# A nanobody on the helical face of a PIN domain

The surface covered by this nanobody was a largely helical patch on a PIN domain-containing protein from Chloroflexota, with hydrophobic side chains in the middle and charged ones around the rim. Every structure here was a model, and every verdict on binding came from a calculated estimate of the interface rather than an experiment.

The target: MACSRFGTKSLRDVNCLAIQPIFSAKLARLGLGNLANQVVVDTSLVVKWLIEESDSDKANQLARLWVRNNVEPVAPYLLPIEVANVLYQRVRRSQLSSEFAGLRMDDFFDYGLQFIQPVGLHRRAIELATQSQQGAAYDAHCLALAELLGCEYWTADERFYNAVSPAYPQVRLLSTFTG

The starting nanobody: QVQLVESGGGLVQAGGSLRLSCAVSGRTVSNISVGWFRQAPGKEREFVATIFWDNGRTLYADSVKGRFTISRDTAKNMVFLQMNSLKIEDTALYYCAVGRRAFWFLLGEEIAYSYWGQGTQVTVSS

Co-folded model of the target and the binder:
Amino acid sequence: MACSRFGTKSLRDVNCLAIQPIFSAKLARLGLGNLANQVVVDTSLVVKWLIEESDSDKANQLARLWVRNNVEPVAPYLLPIEVANVLYQRVRRSQLSSEFAGLRMDDFFDYGLQFIQPVGLHRRAIELATQSQQGAAYDAHCLALAELLGCEYWTADERFYNAVSPAYPQVRLLSTFTG
Amino acid sequence: QVQLVESGGGLVQAGGSLRLSCAVSGRTVSNISVGWFRQAPGKEREFVATIFWDNGRTLYADSVKGRFTISRDTAKNMVFLQMNSLKIEDTALYYCAVGRRAFWFLLGEEIAYSYWGQGTQVTVSS
């Protein structure tokens, strides 16, 4: 149930603690004073684990922190398609062989990332993209997923982060991770 | 709670073979990895091999590639480590371990595994 900022008599507004679906999941996890047991990842971050880049060490340290604290990385169903496309663009630019890209795609599936589509994900992603004036709704799906799950969304996409983080503090940027 | 019981350890001559078994019982989730680690006297515990429960894909330490084979029987909830061409340096206490699947670069690290057996001793004699 969404909160209302309009002062209406809607019972939806009264029952909302900012993010009703995320509120229920988040409260179930707050009994330990801990963060949520899940984290949303996107293509920009996953690529740091698949291909050695200057910030891959930070991405690896972040993944180690999640494993140590039993935090499960999750993503929308579109992620595998986006990863395959990023790898293929590197092949097109002669930065990877097709064979190596295929092996990295196999490694990606062996990560065991959980792909999740809660009820209302796509509708909320459209709303968030609209509110943030985004040119497409792809990145907003990760933000919507994090909102619905009551967890953080970590990205290496500085442009998207800068656009949404003032309004959505659950979005975190890889470059700000200090270990 | 997950419980792990290793068996099949023993004394074997160099060049010989041995098969370790790990019985996995209790409440496991899907998307697990079941691995083998070993600890030689005076050394840190090291990764040997792991297998993904759902699809059977494997990862091996370089020191055992081509000599050891990890496999699983999902109907019996068993994981096996077939060890061939054994060397004296393979002498160790071998542990079975279970964890939620993690990124591939972490599967060789102990932090990826939440439940551990008590170990089974493998001794390779000259």

Numbering ran sequentially along each chain, without an antibody scheme. At the start, F103, W104, F105, L106 and I111 of the binder's CDR3 loop lay across target W49, A63, V67 and Y111. Two salt bridges flanked them, from binder E109 to target R64 and from binder R57, in CDR2, to target D110. Each step made replacements in the running best, initially this starting design, and was compared with it.

## CDR3 and the hydrophobic patch

We began with R to K at position 101, F to L at 103 and S to A at 114, and computed binding stayed about level. K101 gave up arginine's contact with target G112 for a salt bridge to target D110. The smaller L103 kept target W49 and Y111 but lost A63 and L113, while A114 made no lasting contact. Gains and losses may have cancelled, and the starting design remained the running best.

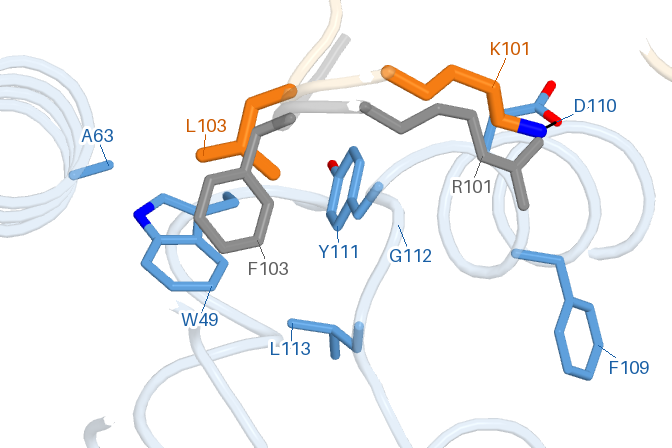
F to L at 103 and R to K at 101 near target W49, D110 and Y111, with old side chains gray, new ones orange and target residues blue. These views use one predicted model apiece and draw its polar contacts as dashes; a bond that most other predictions lack is treated as absent in the text.

With E to D at position 109 and A to Y at 112, the nanobody was predicted to bind far worse. The model could no longer place it reliably. E109 had paired with target R64, and aspartate offers the same charge on a shorter arm. A112 had only grazed target V67. Either lost reach or added bulk could have been responsible.

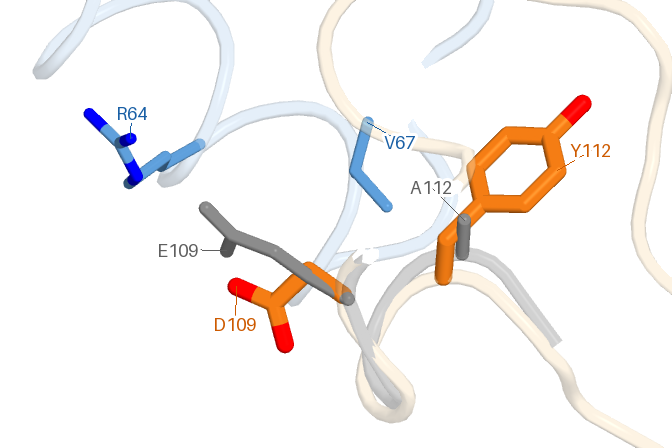
A to Y at 112 and E to D at 109, laid onto the earlier pose beside target R64 and V67.

The next step combined R to W at position 101 with A to Y at 112, and computed binding went down. W101 added target P73 and Y111 to the old G112 contact, but Y112 found no steady partner. The pose shifted, and binder I111 lost target V67 as F103 picked it up. Because a pose survived with Y112 here, the shortened acid became the likelier culprit in the previous step.

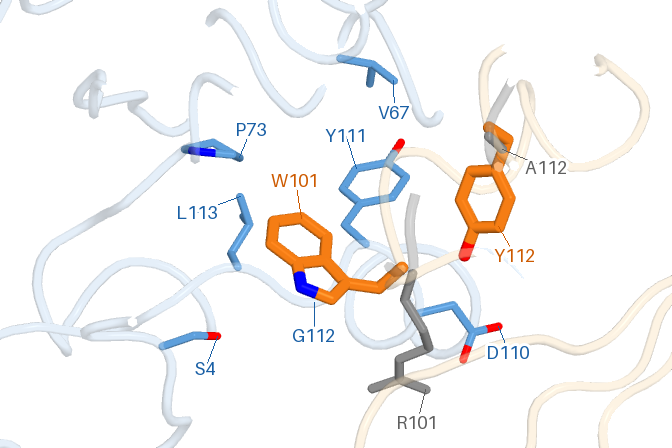
R to W at 101 and A to Y at 112 near target V67, P73, Y111 and G112.

Replacing F with S at position 103 and W with L at 104 sent computed binding sharply down. F103 had rested against target W49, A63, Y111 and L113, and W104 against Y111. Without those rings, no trustworthy pose emerged, plausibly because serine and leucine cover much less hydrophobic surface.

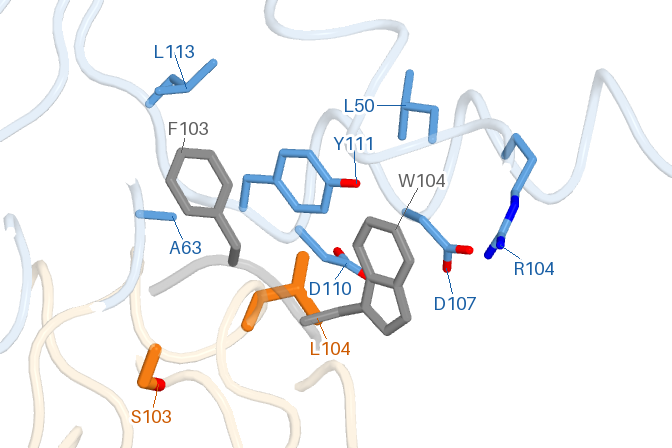
F to S at 103 and W to L at 104, laid onto the earlier pose near target A63, D110 and Y111.

F to G at position 103, with F to T at 105, was predicted to bind much worse. Both phenylalanines had touched target W49 and A63, and F105 had also reached N60. Glycine has no side chain and threonine only a short one, so the patch was probably left uncovered. The binder's placement became uncertain.

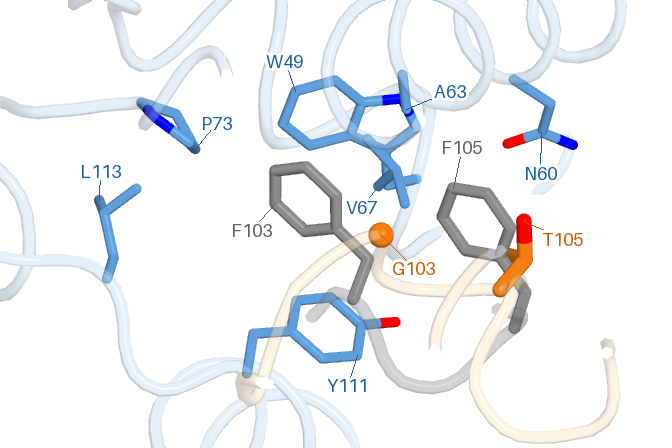
F to G at 103 and F to T at 105 near target W49, N60, A63 and Y111.

## CDR2, CDR3 and the charged rim

For F to W at position 52 and F to V at 103, computed binding fell. W52 kept the old contact with target D110 and added a hydrogen bond to it, something an indole can do and a phenyl ring cannot. V103, however, retained only target Y111. The lost packing at the center seemed to outweigh the new bond at the edge.

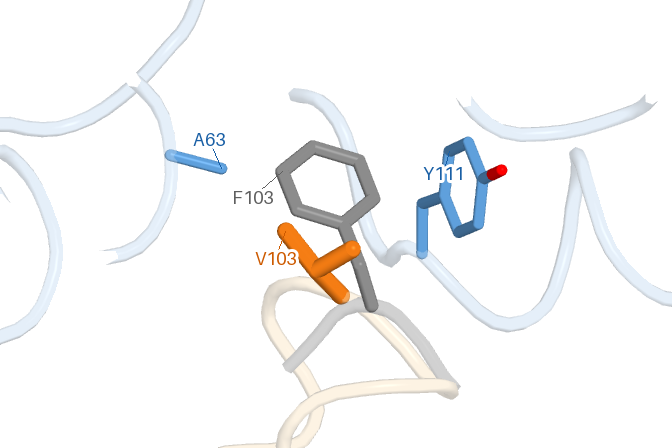
F to V at 103 beside target A63 and Y111, with the old binder laid onto the new pose.

Then came F to N at position 105 and L to Q at 106, a pair predicted to bind far worse. F105 had covered target W49, N60 and A63, while L106 had lain against A63, R64 and V67. No dependable pose remained. Amides are costly to bury without hydrogen-bond partners, which may explain their poor fit to this mostly nonpolar stretch.

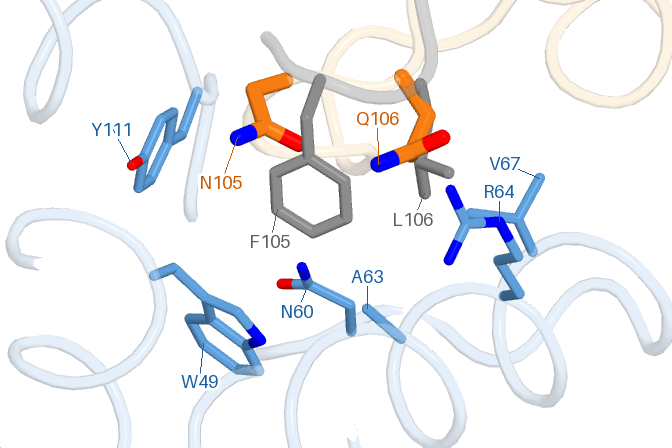
L to Q at 106 and F to N at 105, laid onto the earlier pose near target W49, A63, R64 and V67.

Computed binding dropped steeply with R to I at position 57 and E to Q at 109. These replacements removed the charges behind the salt bridges to target D110 and R64, and the model settled on no clear arrangement. Charge pairing probably helped orient the binder, though this step could not say which bridge mattered more.

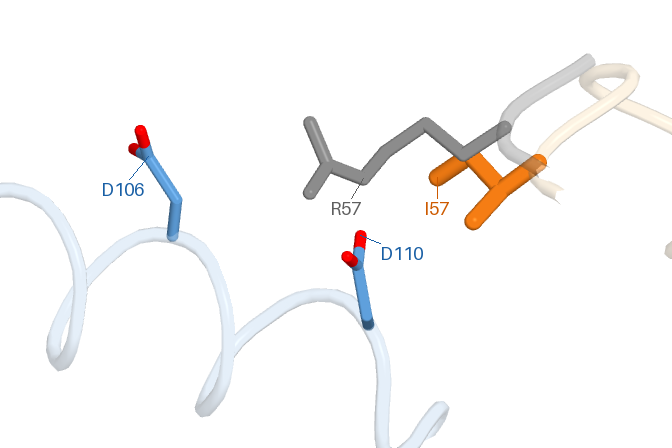
R to I at 57 near target D106 and D110.

R to L at position 57, together with R to W at 100, also took computed binding far down. Leucine could not reproduce the bridge to target D110, and tryptophan put a large ring where R100 had just brushed target E72. The pose was again unreliable. Losing R57 was the common thread with the previous step, although it was never tested alone.

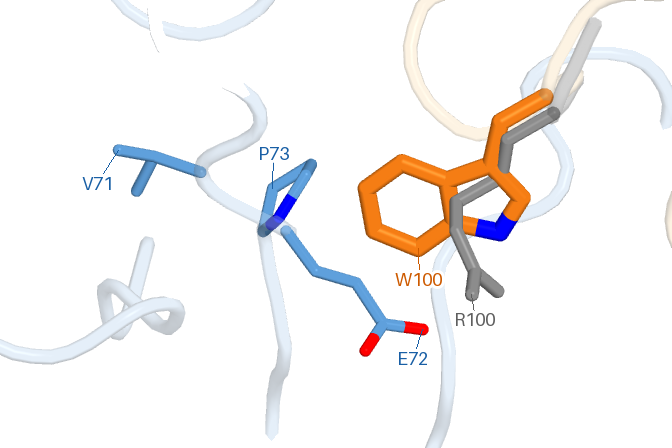
R to W at 100, laid onto the earlier pose beside target V71, E72 and P73.

A variant carrying R to N at position 101, A to V at 102 and L to D at 106 was predicted to bind much worse. R101 had touched target G112, and A102 had made only glancing contacts. With no credible pose to inspect, suspicion fell on the new aspartate, which put a charge where leucine had covered target A63 and V67. The other replacements may have contributed.

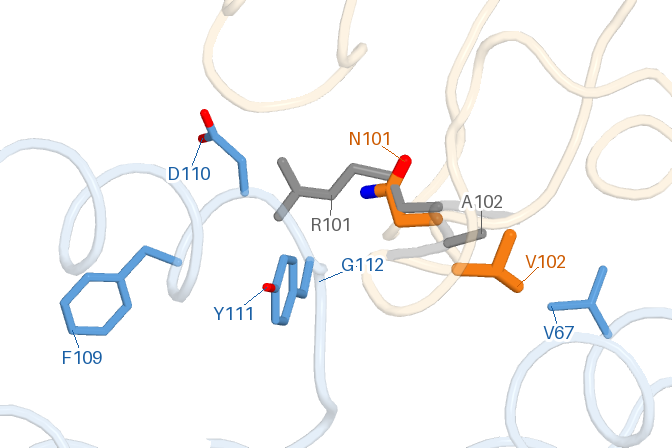
R to N at 101 and A to V at 102, laid onto the earlier pose near target V67, D110, Y111 and G112.

## The surface around target V67 and P73

With A to L at position 102 and Y to F at 115, computed binding went up. Where alanine had only skimmed the surface, L102 reached target P73 and G112. The pose shifted: binder F103 gained target W66 and V67 and a backbone-to-backbone hydrogen bond with Y111, while binder I111 lost V67. Position 115 made no steady contact before or after, so leucine filling nonpolar space was the likelier explanation. This variant became the running best.

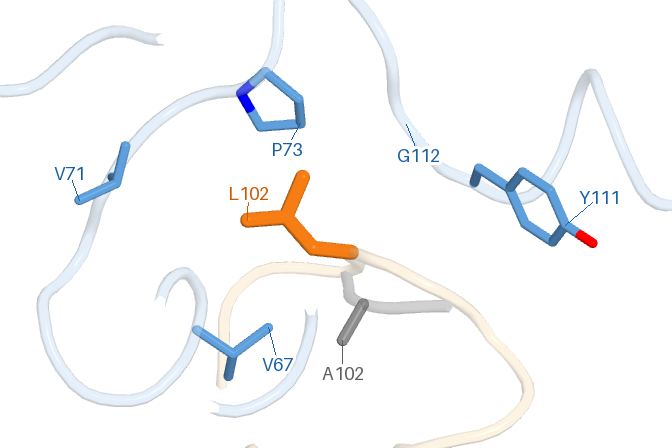
A to L at 102 near target V67, P73 and G112, with the old binder laid onto the new pose.

The following step, F to L at position 52 and I to L at 111, was predicted to bind better. L52 still lay against target D110, and binder N55 gained a hydrogen bond to that aspartate. In the shifted pose, binder I111 had touched target R68, whereas L111 met R64 and V67. Binder W104 lost target D107. Small changes of shape seemed to improve the fit, and both replacements were carried forward.

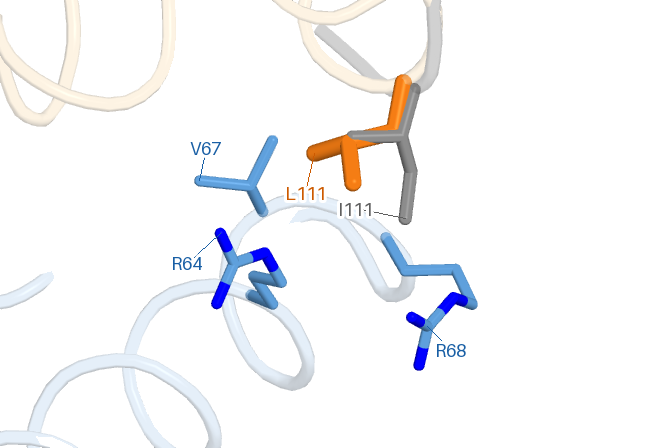
I to L at 111 beside target R64, V67 and R68.

L to Q at position 102 and F to Y at 105 lowered computed binding. Q102 kept target V67 but let go of P73 and G112. Y105 made a hydrogen bond to target N60 yet lost A63, and binder L111 came away from target R64. The added polar bond apparently did not repay the missing packing.

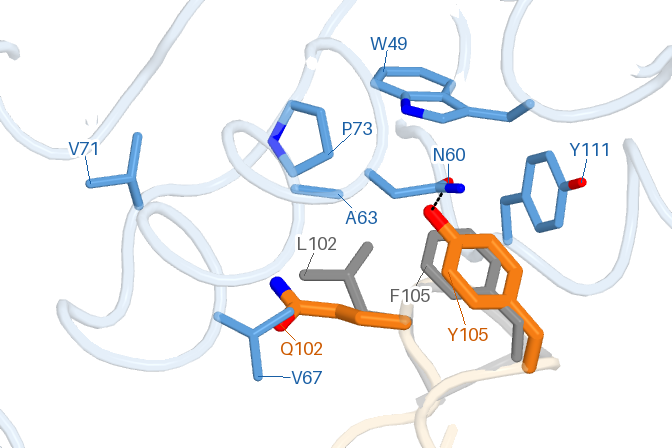
F to Y at 105 and L to Q at 102 near target N60, A63, V67 and P73, with the old binder laid onto the new pose.

After R to W at position 57, F to L at 105 and L to Q at 111, the design was predicted to bind far worse. R57 had by then been bridging to target D107 and D110, F105 had covered target W49, N60, A63 and Y111, and L111 had met target R64 and V67. Charge, aromatic surface and hydrophobic cover changed together, so the loss of a reliable pose could not be assigned to any one.

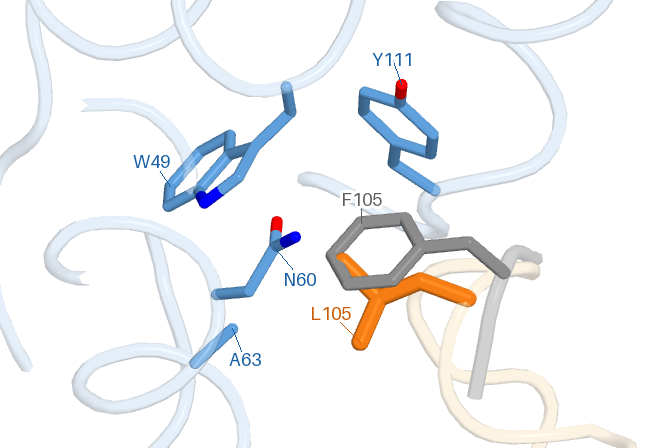
F to L at 105, laid onto the earlier pose near target W49, N60, A63 and Y111.

## The region around target D110 and G112

S to A at position 33, D to S at 54 and R to Q at 101 raised computed binding. In the running best, R101 had formed a salt bridge with target D110; Q101 instead hydrogen-bonded to that residue's backbone. Positions 33 and 54 had no stable contacts in either form. Glutamine may have suited the site, or removing an acid from CDR2 may have eased repulsion from the acidic rim, but the contacts did not settle it. All three replacements joined the running best.

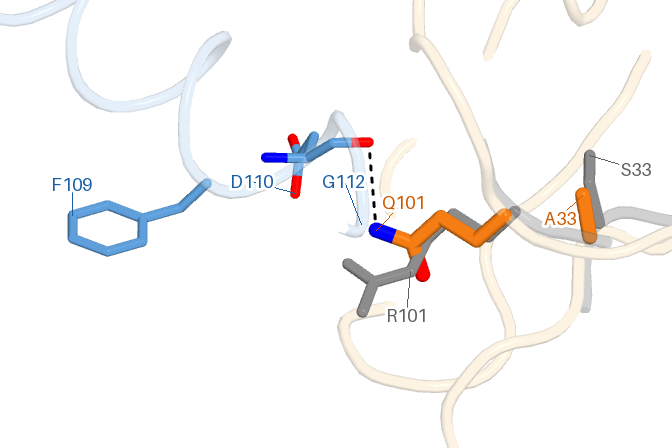
R to Q at 101 and S to A at 33, with target F109, D110 and G112.

Computed binding went down a long way with L to H at position 102 and F to I at 103. H102 retained only target V67. I103 kept target W49 and Y111 but lost A63, W66, V67, P73 and the backbone hydrogen bond. Binder F105 also lost most of its packing, suggesting that these neighbors supported one another. A new salt bridge from binder R100 to target E72 did not compensate.

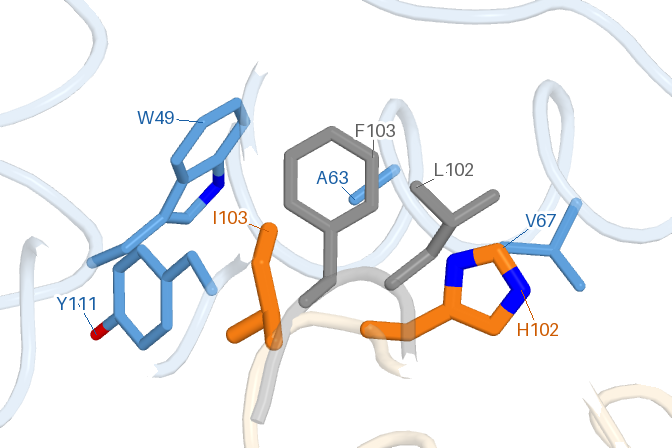
F to I at 103 and L to H at 102 near target W49, A63, V67 and Y111, with the old binder laid onto the new pose.

The combination of Q to D at position 101 and E to V at 109 was predicted to bind far worse. D101 lost the hydrogen bond to the backbone of target D110 and placed a negative charge near that acid. V109 gave up the bridge to target R64 and found no other partner. Binder R100 again paired with target E72, without rescuing the result.

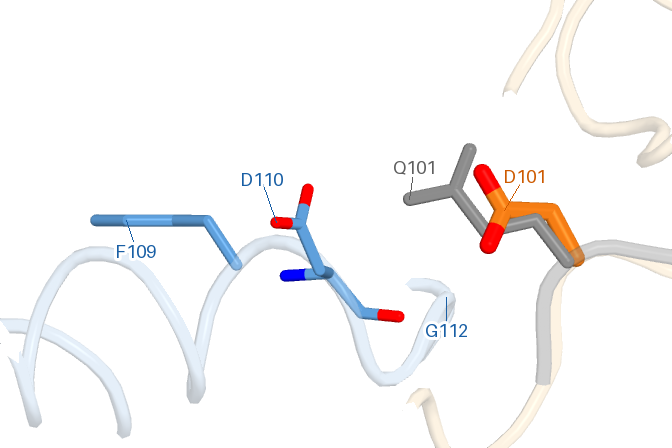
Q to D at 101 near target F109, D110 and G112.

## The interface as a whole

The best design overall kept A33, L52, S54, Q101, L102, L111 and F115 as its replacements. It was predicted to bind far better than the start, with a confidently modelled interface.

Its sequence: QVQLVESGGGLVQAGGSLRLSCAVSGRTVSNIAVGWFRQAPGKEREFVATILWSNGRTLYADSVKGRFTISRDTAKNMVFLQMNSLKIEDTALYYCAVGRQLFWFLLGEELAYSFWGQGTQVTVSS

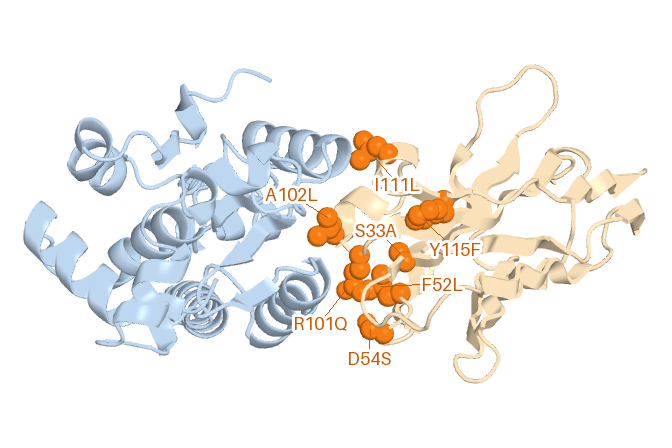
The final complex, with the target pale blue, the binder pale orange and side chains that differ from the start as orange spheres.

Because replacements came in groups, the lessons for single positions remained inferences. At the center, the predictions favored a continuous hydrophobic CDR3 surface: binder F103 and F105 over target W49, A63 and Y111, W104 against target D110 and Y111, and leucines at 102, 106 and 111 around target V67, with L102 reaching P73. Leucine at 103 was tolerated in one combination, whereas variants with glycine, serine, valine or isoleucine there were all predicted to bind worse.

At the rim, the predictions favored binder R57 facing target D107 and D110, and a full-length glutamate at 109 facing target R64. Binder L52, N55 and Q101 completed the setting around target D110 with packing and neutral hydrogen bonds. The models argued against shrinking the central aromatics, making the leucines polar, putting an acid at 101, or giving up the salt bridges from positions 57 and 109.